The target is an archaeal thiol reductase thioredoxin.

Target sequence: MSNLPAFSEPLENFLNKKGTLEEYLIVDFWAPWCMPCRVLDPVVEELSNDYRGKIGFYQIDADVHPKIAREYEVLGIPTLAFLKADNGKYSVEELGRIVGVQPKHRIEEKIKEYFYS

Starting nanobody, numbered sequentially rather than by an antibody scheme: QVQLVESGGGLVQAGGSLRLSCAASGSISIINTMGWYRQAPGKQRELVAAISYNGIIYYADSVKGRFTISRDNAKNTVYLQMNSLKPGDTAVYYCNLYLYSSSGMEDYWGQGTQVTVSS

Modelled complex:
């Protein structure tokens, strides 16, 4: 079970031009039945603490929000989607993703590649 | 296609130890996660421990420091070393394999092995 805030409501509000999002976002697509999601949860939680104030970390339960999962073409979970929000245009762009469980340092390499390169 | 065979359960006195094994056979993709769930009578099944193919491990809080999960990737076998067993560990333990295939994600379950811890 992830301790990250849900992304569904902030995303819907943003796309309806209500509120703002962090410029850089990582969204964890998961489900309660997903054993590898439980393995990944503490890794992502640690990263969310490390990047507090720099990257917005969220989760989406793919069983509860299948339309969002389909829109992002999530075919396997866990999936970490690396997103960039433009608050002026109310648009969200996907810069990349990680499918499956990876150790913290591999995810950090992707943060640098997608967000800080 | 994929079969899971658990072994190693039984009756043990509190404070004792048991080692569970689960061997997976069949067409198994390299990217997978194996783990153990347990279910006591009248209770919901809970995840006890899991280990990914690349060695990342999860433990439930109730077993941390007492249980150790490991795997042998060449044999597609996962092990659960259970030490300092308590009566509250009494349950049927189920092996679970979660893998990615060309048709999506699939999970497979073993038949379950009974662990009984007497006081």
């Amino acid at each position: 079970m992830s301790n990250l805030p849900a992304f569904s409501e902030p995303l819907e509000n943003f796309l309806n031009k209500k509120g703002t999002l962090e410029e850089y976002l990582i969204v964890d697509f998961w489900a309660p039945w997903c054993m590898p999601c439980r393995v990944l949860d503490p890794v992502v939680e640690e990263l969310s603490n490390d990047y507090r104030g720099k990257i917005g970390f969220y989760q989406i339960d793919a069983d509860v929000h299948p339309k969002i999962a389909r829109e992002y073409e999530v075919l396997g979970i866990p999936t970490l989607a690396f997103l960039k929000a433009d608050n002026g245009k109310y648009s969200v762009e996907e810069l990349g993703r990680i499918v499956g469980v990876q150790p913290k340092h591999r995810i950090e390499e992707k943060i640098k590649e997608y967000f800080y390169s | 296609q994929v079969q899971l065979v658990e072994s190693g359960g039984g009756l043990v006195q509190a404070g004792g130890s048991l080692r569970l094994s689960c061997a997976a056979s069949g067409s198994i993709s390299i990217i997978n996660t194996m783990g153990w769930y347990r279910q006591a009578p009248g209770k919901q099944r809970e995840l006890v421990a899991a280990i990914s193919y690349n060695g990342i491990i999860y433990y439930a809080d109730s077993v941390k420091g007492r249980f150790t999960i490991s795997r042998d990737n060449a044999k597609n076998t996962v092990y659960l070393q259970m030490n300092s067993l308590k009566p509250g560990d009494t349950a049927v333990y189920y092996c679970n394999l979660y893998l990615y295939s060309s048709s999506g994600m699939e999970d497979y379950w073993g038949q379950g092995t009974q662990v009984t811890v007497s006081s």

All structures and changes in binding described here are computed predictions, not experimental observations.

The first candidate, Y98W in the nanobody's CDR3, is predicted to strengthen binding. The tyrosine lies against target W33, C34 and P36 and hydrogen-bonds to the backbone of I77. Tryptophan lacks that bond in this model but extends the contact to target M35, which the nanobody's framework residue Y37 now also meets. The broader ring probably covers this nonpolar patch more fully. The candidate becomes the reference, the best design so far and the base for further mutations.

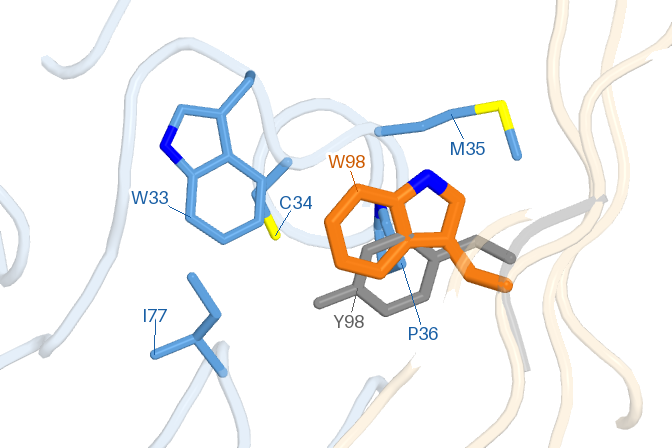
Y98W beside target W33, C34, M35, P36 and I77, with the old side chain in gray, the new one in orange and target residues in blue. These views use one predicted model apiece and draw its polar contacts as dashes; the description keeps to bonds found in a majority of the models.

Combining L99D and Y100F in CDR3 gives a poorer predicted binder. Position 99 has no consistent contact with the target as either residue. Y100 hydrogen-bonds to the target's I77 backbone and touches G100, whereas phenylalanine rests against P36, I77 and V99 without the bond. The missing hydroxyl is a plausible cost, though the new charge at 99 could also matter. The reference stays.

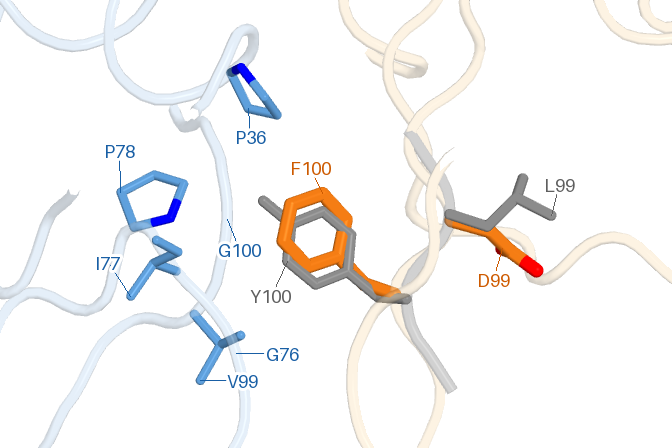
Y100F and L99D, with target P36, G76, I77, P78, V99 and G100.

T33L with G35D, both in CDR1, is predicted to impair binding severely. In the reference, nanobody T33 sits against target M35 and P36, and G35 only grazes M35. The candidate cannot be placed reliably on the target, so its contacts are unknown. Either extra bulk or a charge beside the methionine could be responsible.

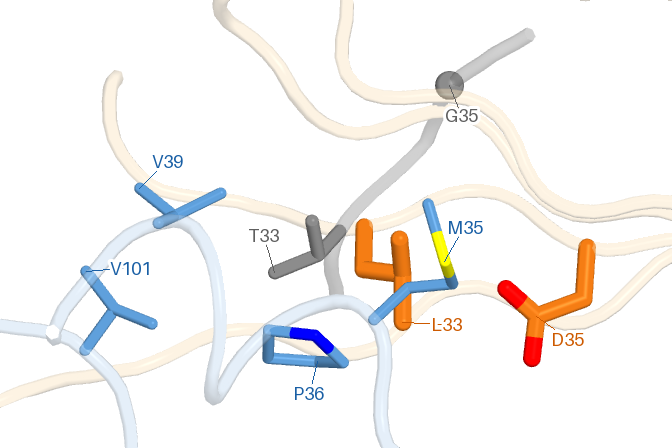
T33L and G35D, with target M35, P36, V39 and V101.

The pairing of G35F in CDR1 and N96Y in CDR3 makes a much poorer predicted binder, with no trustworthy model of the complex. Both original residues border target M35. Aromatic rings often pair well with methionine, but here they may fill the space it needs.

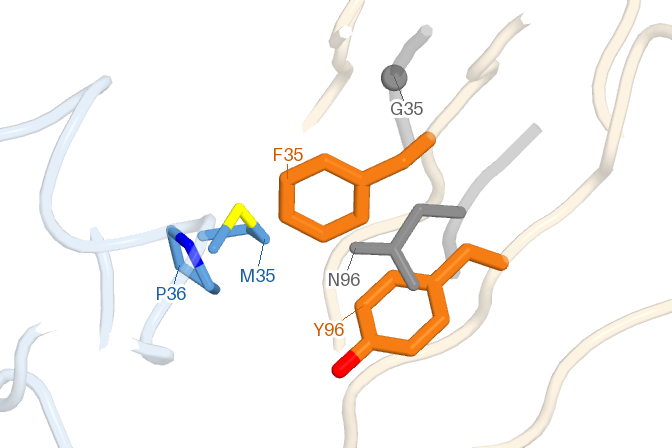
G35F and N96Y near target M35 and P36.

Next come Y58W in CDR2 and M105Q in CDR3, which together are predicted to improve binding. Tryptophan keeps the tyrosine's contact with target R38 and V39 but gives up its hydrogen bond to R38. Methionine at 105 lies along target W33, G76 and I77; glutamine leaves W33, stays by G76 and hydrogen-bonds to the I77 backbone. An amide suits a loop with exposed backbone groups, although neither mutation can be credited separately. Nanobody Y53 also gains a hydrogen bond to target Q102. Both mutations enter the reference.

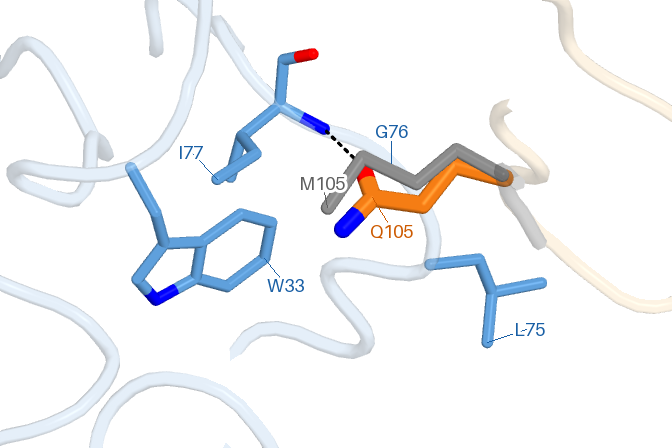
M105Q alongside target W33, L75, G76 and I77.

Predicted binding weakens sharply with G35S and Y100L, and the complex has no dependable arrangement. Nanobody Y100 normally spans target G76, I77, V99 and G100 while bonding to the I77 backbone, and leucine has neither its ring nor its hydroxyl. Serine also adds a side chain near target M35, so the cause is ambiguous.

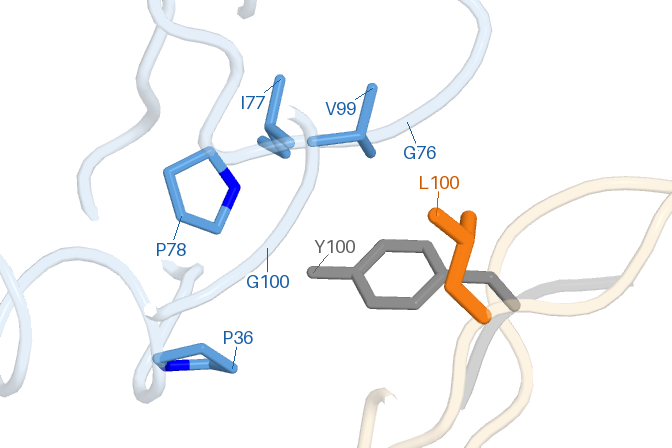
Y100L, with target P36, G76, I77, P78, V99 and G100.

Y53H and I56F, both in CDR2, are predicted to weaken binding greatly. Histidine loses the tyrosine's hydrogen bond to target Q102 and only brushes V101. At 56, phenylalanine keeps the isoleucine's contacts with target V39 and V101 but trades P103 for V43. The lost bond or a poorer fit of the rigid ring may contribute, and the reference is unchanged.

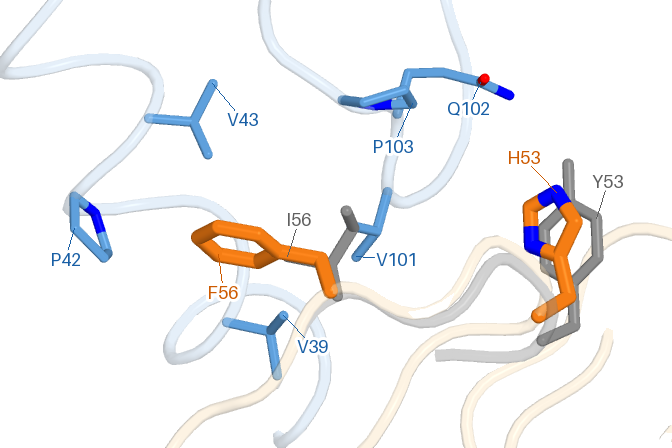
I56F and Y53H, with target V39, V43, V101, Q102 and P103.

A candidate carrying A50T and S52D in CDR2 is a far poorer predicted binder. The small original residues fit against the target, A50 at M35 and S52 at V101. No reliable complex emerges for the replacements. Threonine may crowd the methionine, and aspartate may be costly to bury against a valine.

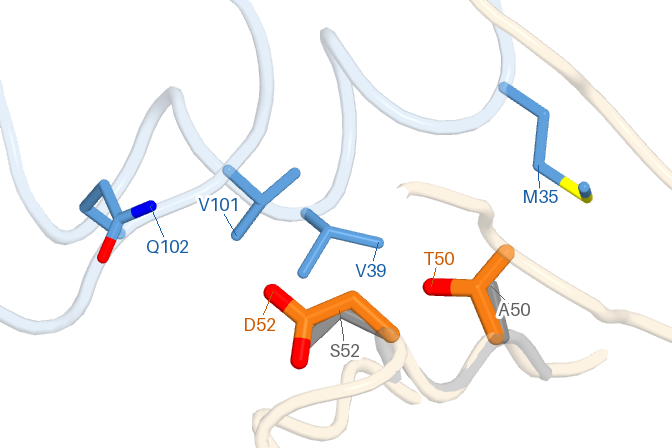
A50T and S52D laid onto the reference's pose, near target M35, V39, V101 and Q102.

S52L together with Y100M is predicted to impair binding heavily, again leaving the nanobody's placement uncertain. Leucine matches the nonpolar character of target V101 but may need more room than serine. Methionine, meanwhile, cannot reproduce the tyrosine's hydrogen bond to the target's I77 backbone.

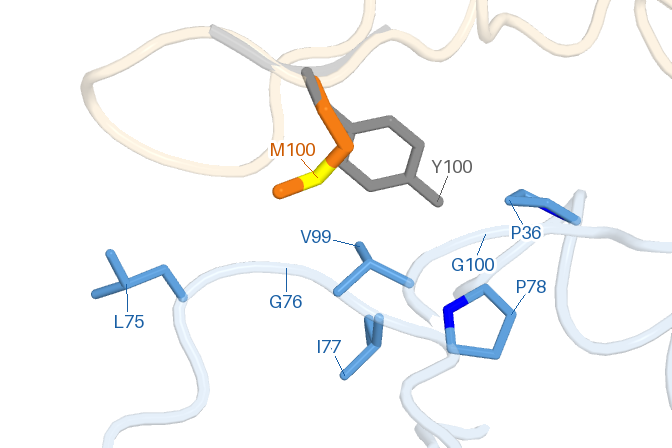
Y100M laid onto the reference's pose, with target L75, G76, I77, P78, V99 and G100.

With N54D and W58F in CDR2, the nanobody is a better predicted binder. N54 hydrogen-bonds to the backbone of target V101, while aspartate instead rests against P103. Phenylalanine covers target R38 and V39 as tryptophan did, suggesting that a smaller ring is enough. Nearby, nanobody I56 shifts from target V101 to V43, and Y53 loses its bond to Q102. The loop may simply settle better, but the contacts do not clearly explain the gain or say which mutation supplies it. This candidate is the new reference.

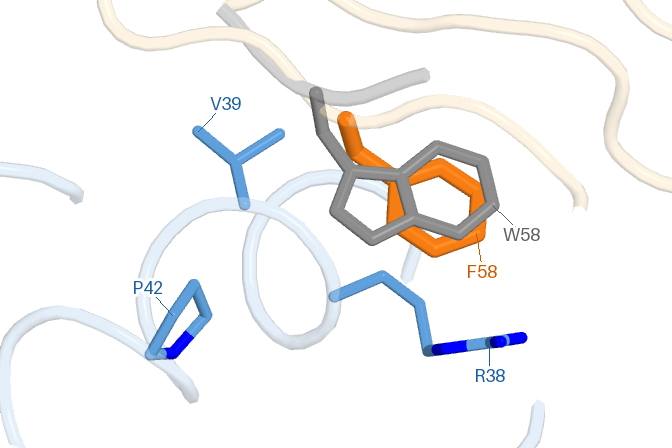
W58F beside target R38, V39 and P42.

Introducing D54L and I56R into the same loop is predicted to weaken binding drastically, and no convincing complex forms in the model. Nanobody D54 borders target P103, and I56 nestles among V39, V43 and P103. Arginine would bring a long, charged side chain into that nonpolar patch, though losing the aspartate may be damaging too.

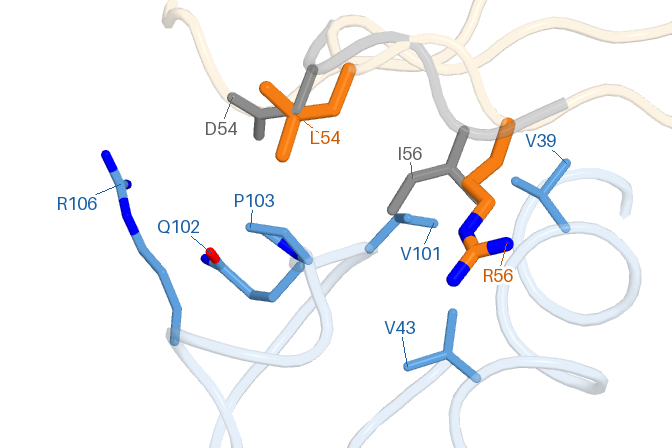
I56R and D54L, with target V39, V43, V101, Q102, P103 and R106.

G35Y on its own yields a much poorer predicted binder that cannot be positioned with confidence. Here the effect belongs to one mutation. The nanobody's glycine hardly contacts target M35, so its value probably lies in the room it leaves, or in a backbone shape that tyrosine disturbs.

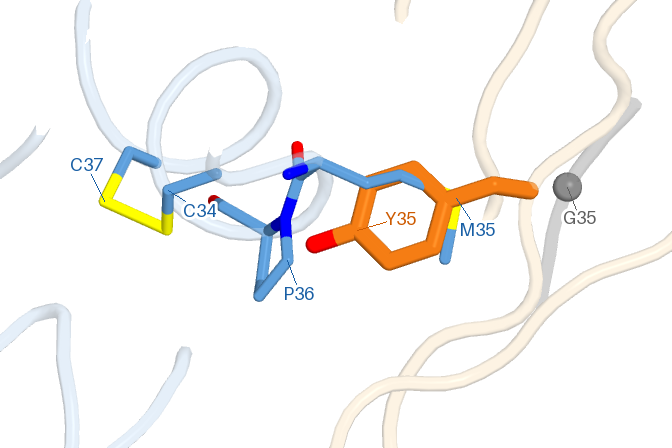
G35Y laid onto the reference's pose, beside target C34, M35, P36 and C37.

The CDR3 pair Y100F and Q105M is predicted to weaken binding. Phenylalanine keeps the tyrosine's nonpolar contacts and adds target P78, but cannot bond to the I77 backbone. In the reference, Q105 also bonds to that backbone and forms a main-chain hydrogen bond with target L75. Methionine loses these, lying against W33, G76 and I77 instead. Added nonpolar contact apparently does not repay the lost hydrogen bonds, and the reference stands.

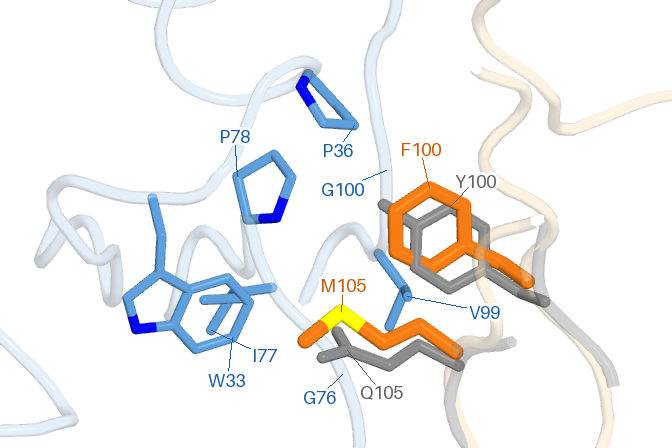
Y100F and Q105M, with target W33, G76, I77, P78, V99 and G100.

I56D in CDR2 plus W98I in CDR3 is predicted to impair binding severely, with no reliable placement on the target. Aspartate would put a charge against target V39, V43 and P103. Isoleucine is unlikely to replace W98, which stretches from target W33 to P36 and, in the current reference, hydrogen-bonds to the I77 backbone. Either change could account for the result.

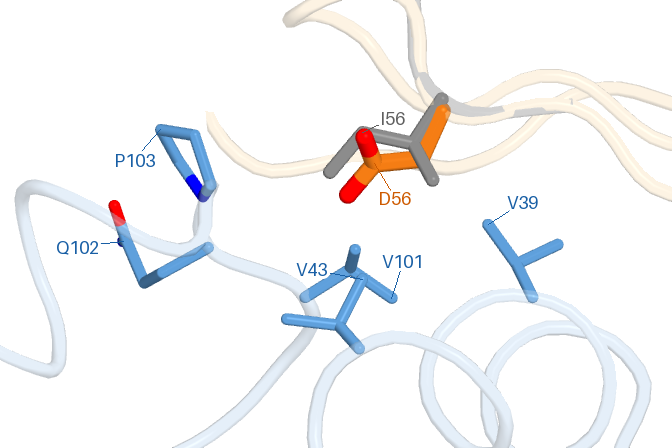
I56D laid onto the reference's pose, with target V39, V43, V101, Q102 and P103.

F58Y and W98Y, which restore the starting tyrosines, make a far poorer predicted binder. Y58 touches target R38 and V39 like phenylalanine, without recovering its original hydrogen bond. Y98 keeps the bond to the target's I77 backbone but loses C34 and M35, and nanobody I56 slips off target V43. Together with the first candidate, this suggests that the larger ring matters at 98, although position 58 may share in the loss.

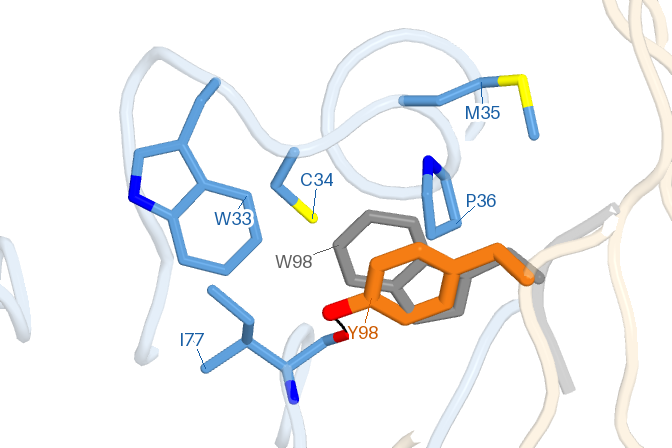
W98Y beside target W33, C34, M35, P36 and I77.

The single CDR2 mutation D54I is predicted to weaken binding markedly. Isoleucine keeps the aspartate's contact with target P103 and adds Q102, while nanobody I56 regains V101, so lost contacts are not the explanation. Aspartate and asparagine both suit tight turns, and a branched, nonpolar residue may strain this loop.

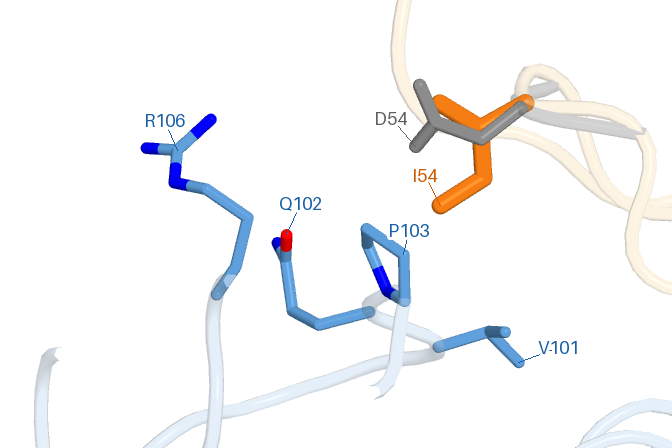
D54I near target V101, Q102, P103 and R106.

Q105V alone, in CDR3, is predicted to impair binding substantially. Valine still touches target G76, but the hydrogen bonds to the L75 and I77 backbones disappear. Nanobody D54 gains a salt bridge to target R106, which evidently does not compensate. Glutamine's reach and polar tip both seem useful here.

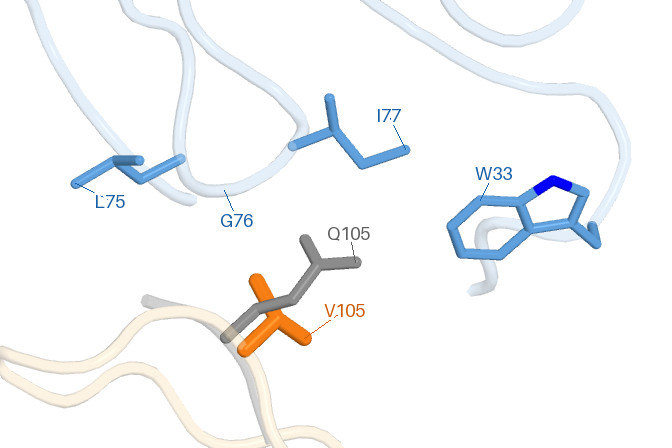
Q105V alongside target W33, L75, G76 and I77.

Putting G35R with Q105S gives a much poorer predicted binder and no credible arrangement of the complex. Arginine adds bulk and charge near target M35. Serine is polar but may be too short to reach the target's I77 backbone as glutamine does. Their effects cannot be separated, and neither is kept.

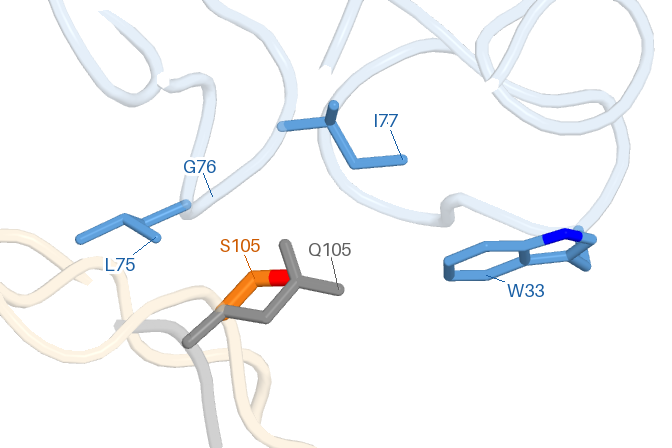
Q105S laid onto the reference's pose, with target W33, L75, G76 and I77.

The best design overall is therefore the reference established by N54D and W58F. It differs from the start by N54D, Y58F, Y98W and M105Q, and is a far better predicted binder with a confidently modelled interface.

Final sequence: QVQLVESGGGLVQAGGSLRLSCAASGSISIINTMGWYRQAPGKQRELVAAISYDGIIFYADSVKGRFTISRDNAKNTVYLQMNSLKPGDTAVYYCNLWLYSSSGQEDYWGQGTQVTVSS

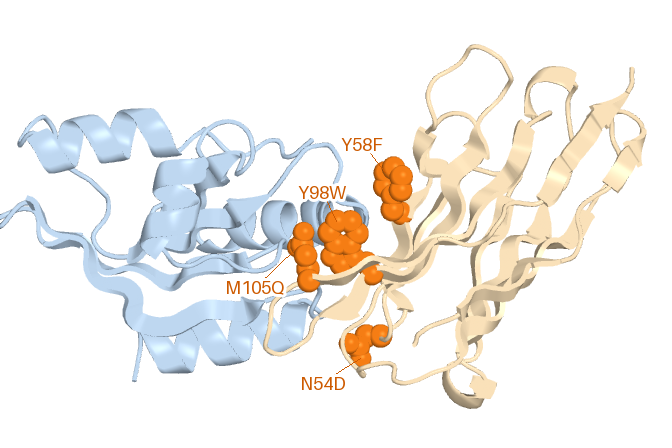
The whole final complex, with the target in pale blue, the nanobody in pale orange and side chains that differ from the start as orange spheres.

The predictions favor a binder that encloses target M35 without crowding it. Nanobody T33, Y37, L47, A50, N96 and W98 surround that residue, with tryptophan preferred to tyrosine at 98 for its broad cover of target W33 through P36. Glycine is the safest choice at nanobody position 35: every candidate replacing it is a much poorer predicted binder, though only tyrosine is tried alone.

Along the target's L75 to I77 loop, the predictions favor side chains that can reach the backbone and hydrogen-bond to it. W98, Y100 and Q105 all do so in the final nanobody, and Y100 also lays its ring against target V99 and G100. Purely nonpolar substitutes at 100 and 105 are best avoided, even when they add contact.

In CDR2, the favored combination is a small serine at 52 against target V101, aspartate rather than isoleucine at 54 beside P103, isoleucine at 56 among V39, V43 and P103, and phenylalanine at 58 over R38 and V39. Much of that evidence comes from paired mutations, but it argues against placing charge or extra bulk at 52 and 56, where the binder meets the target's nonpolar surface.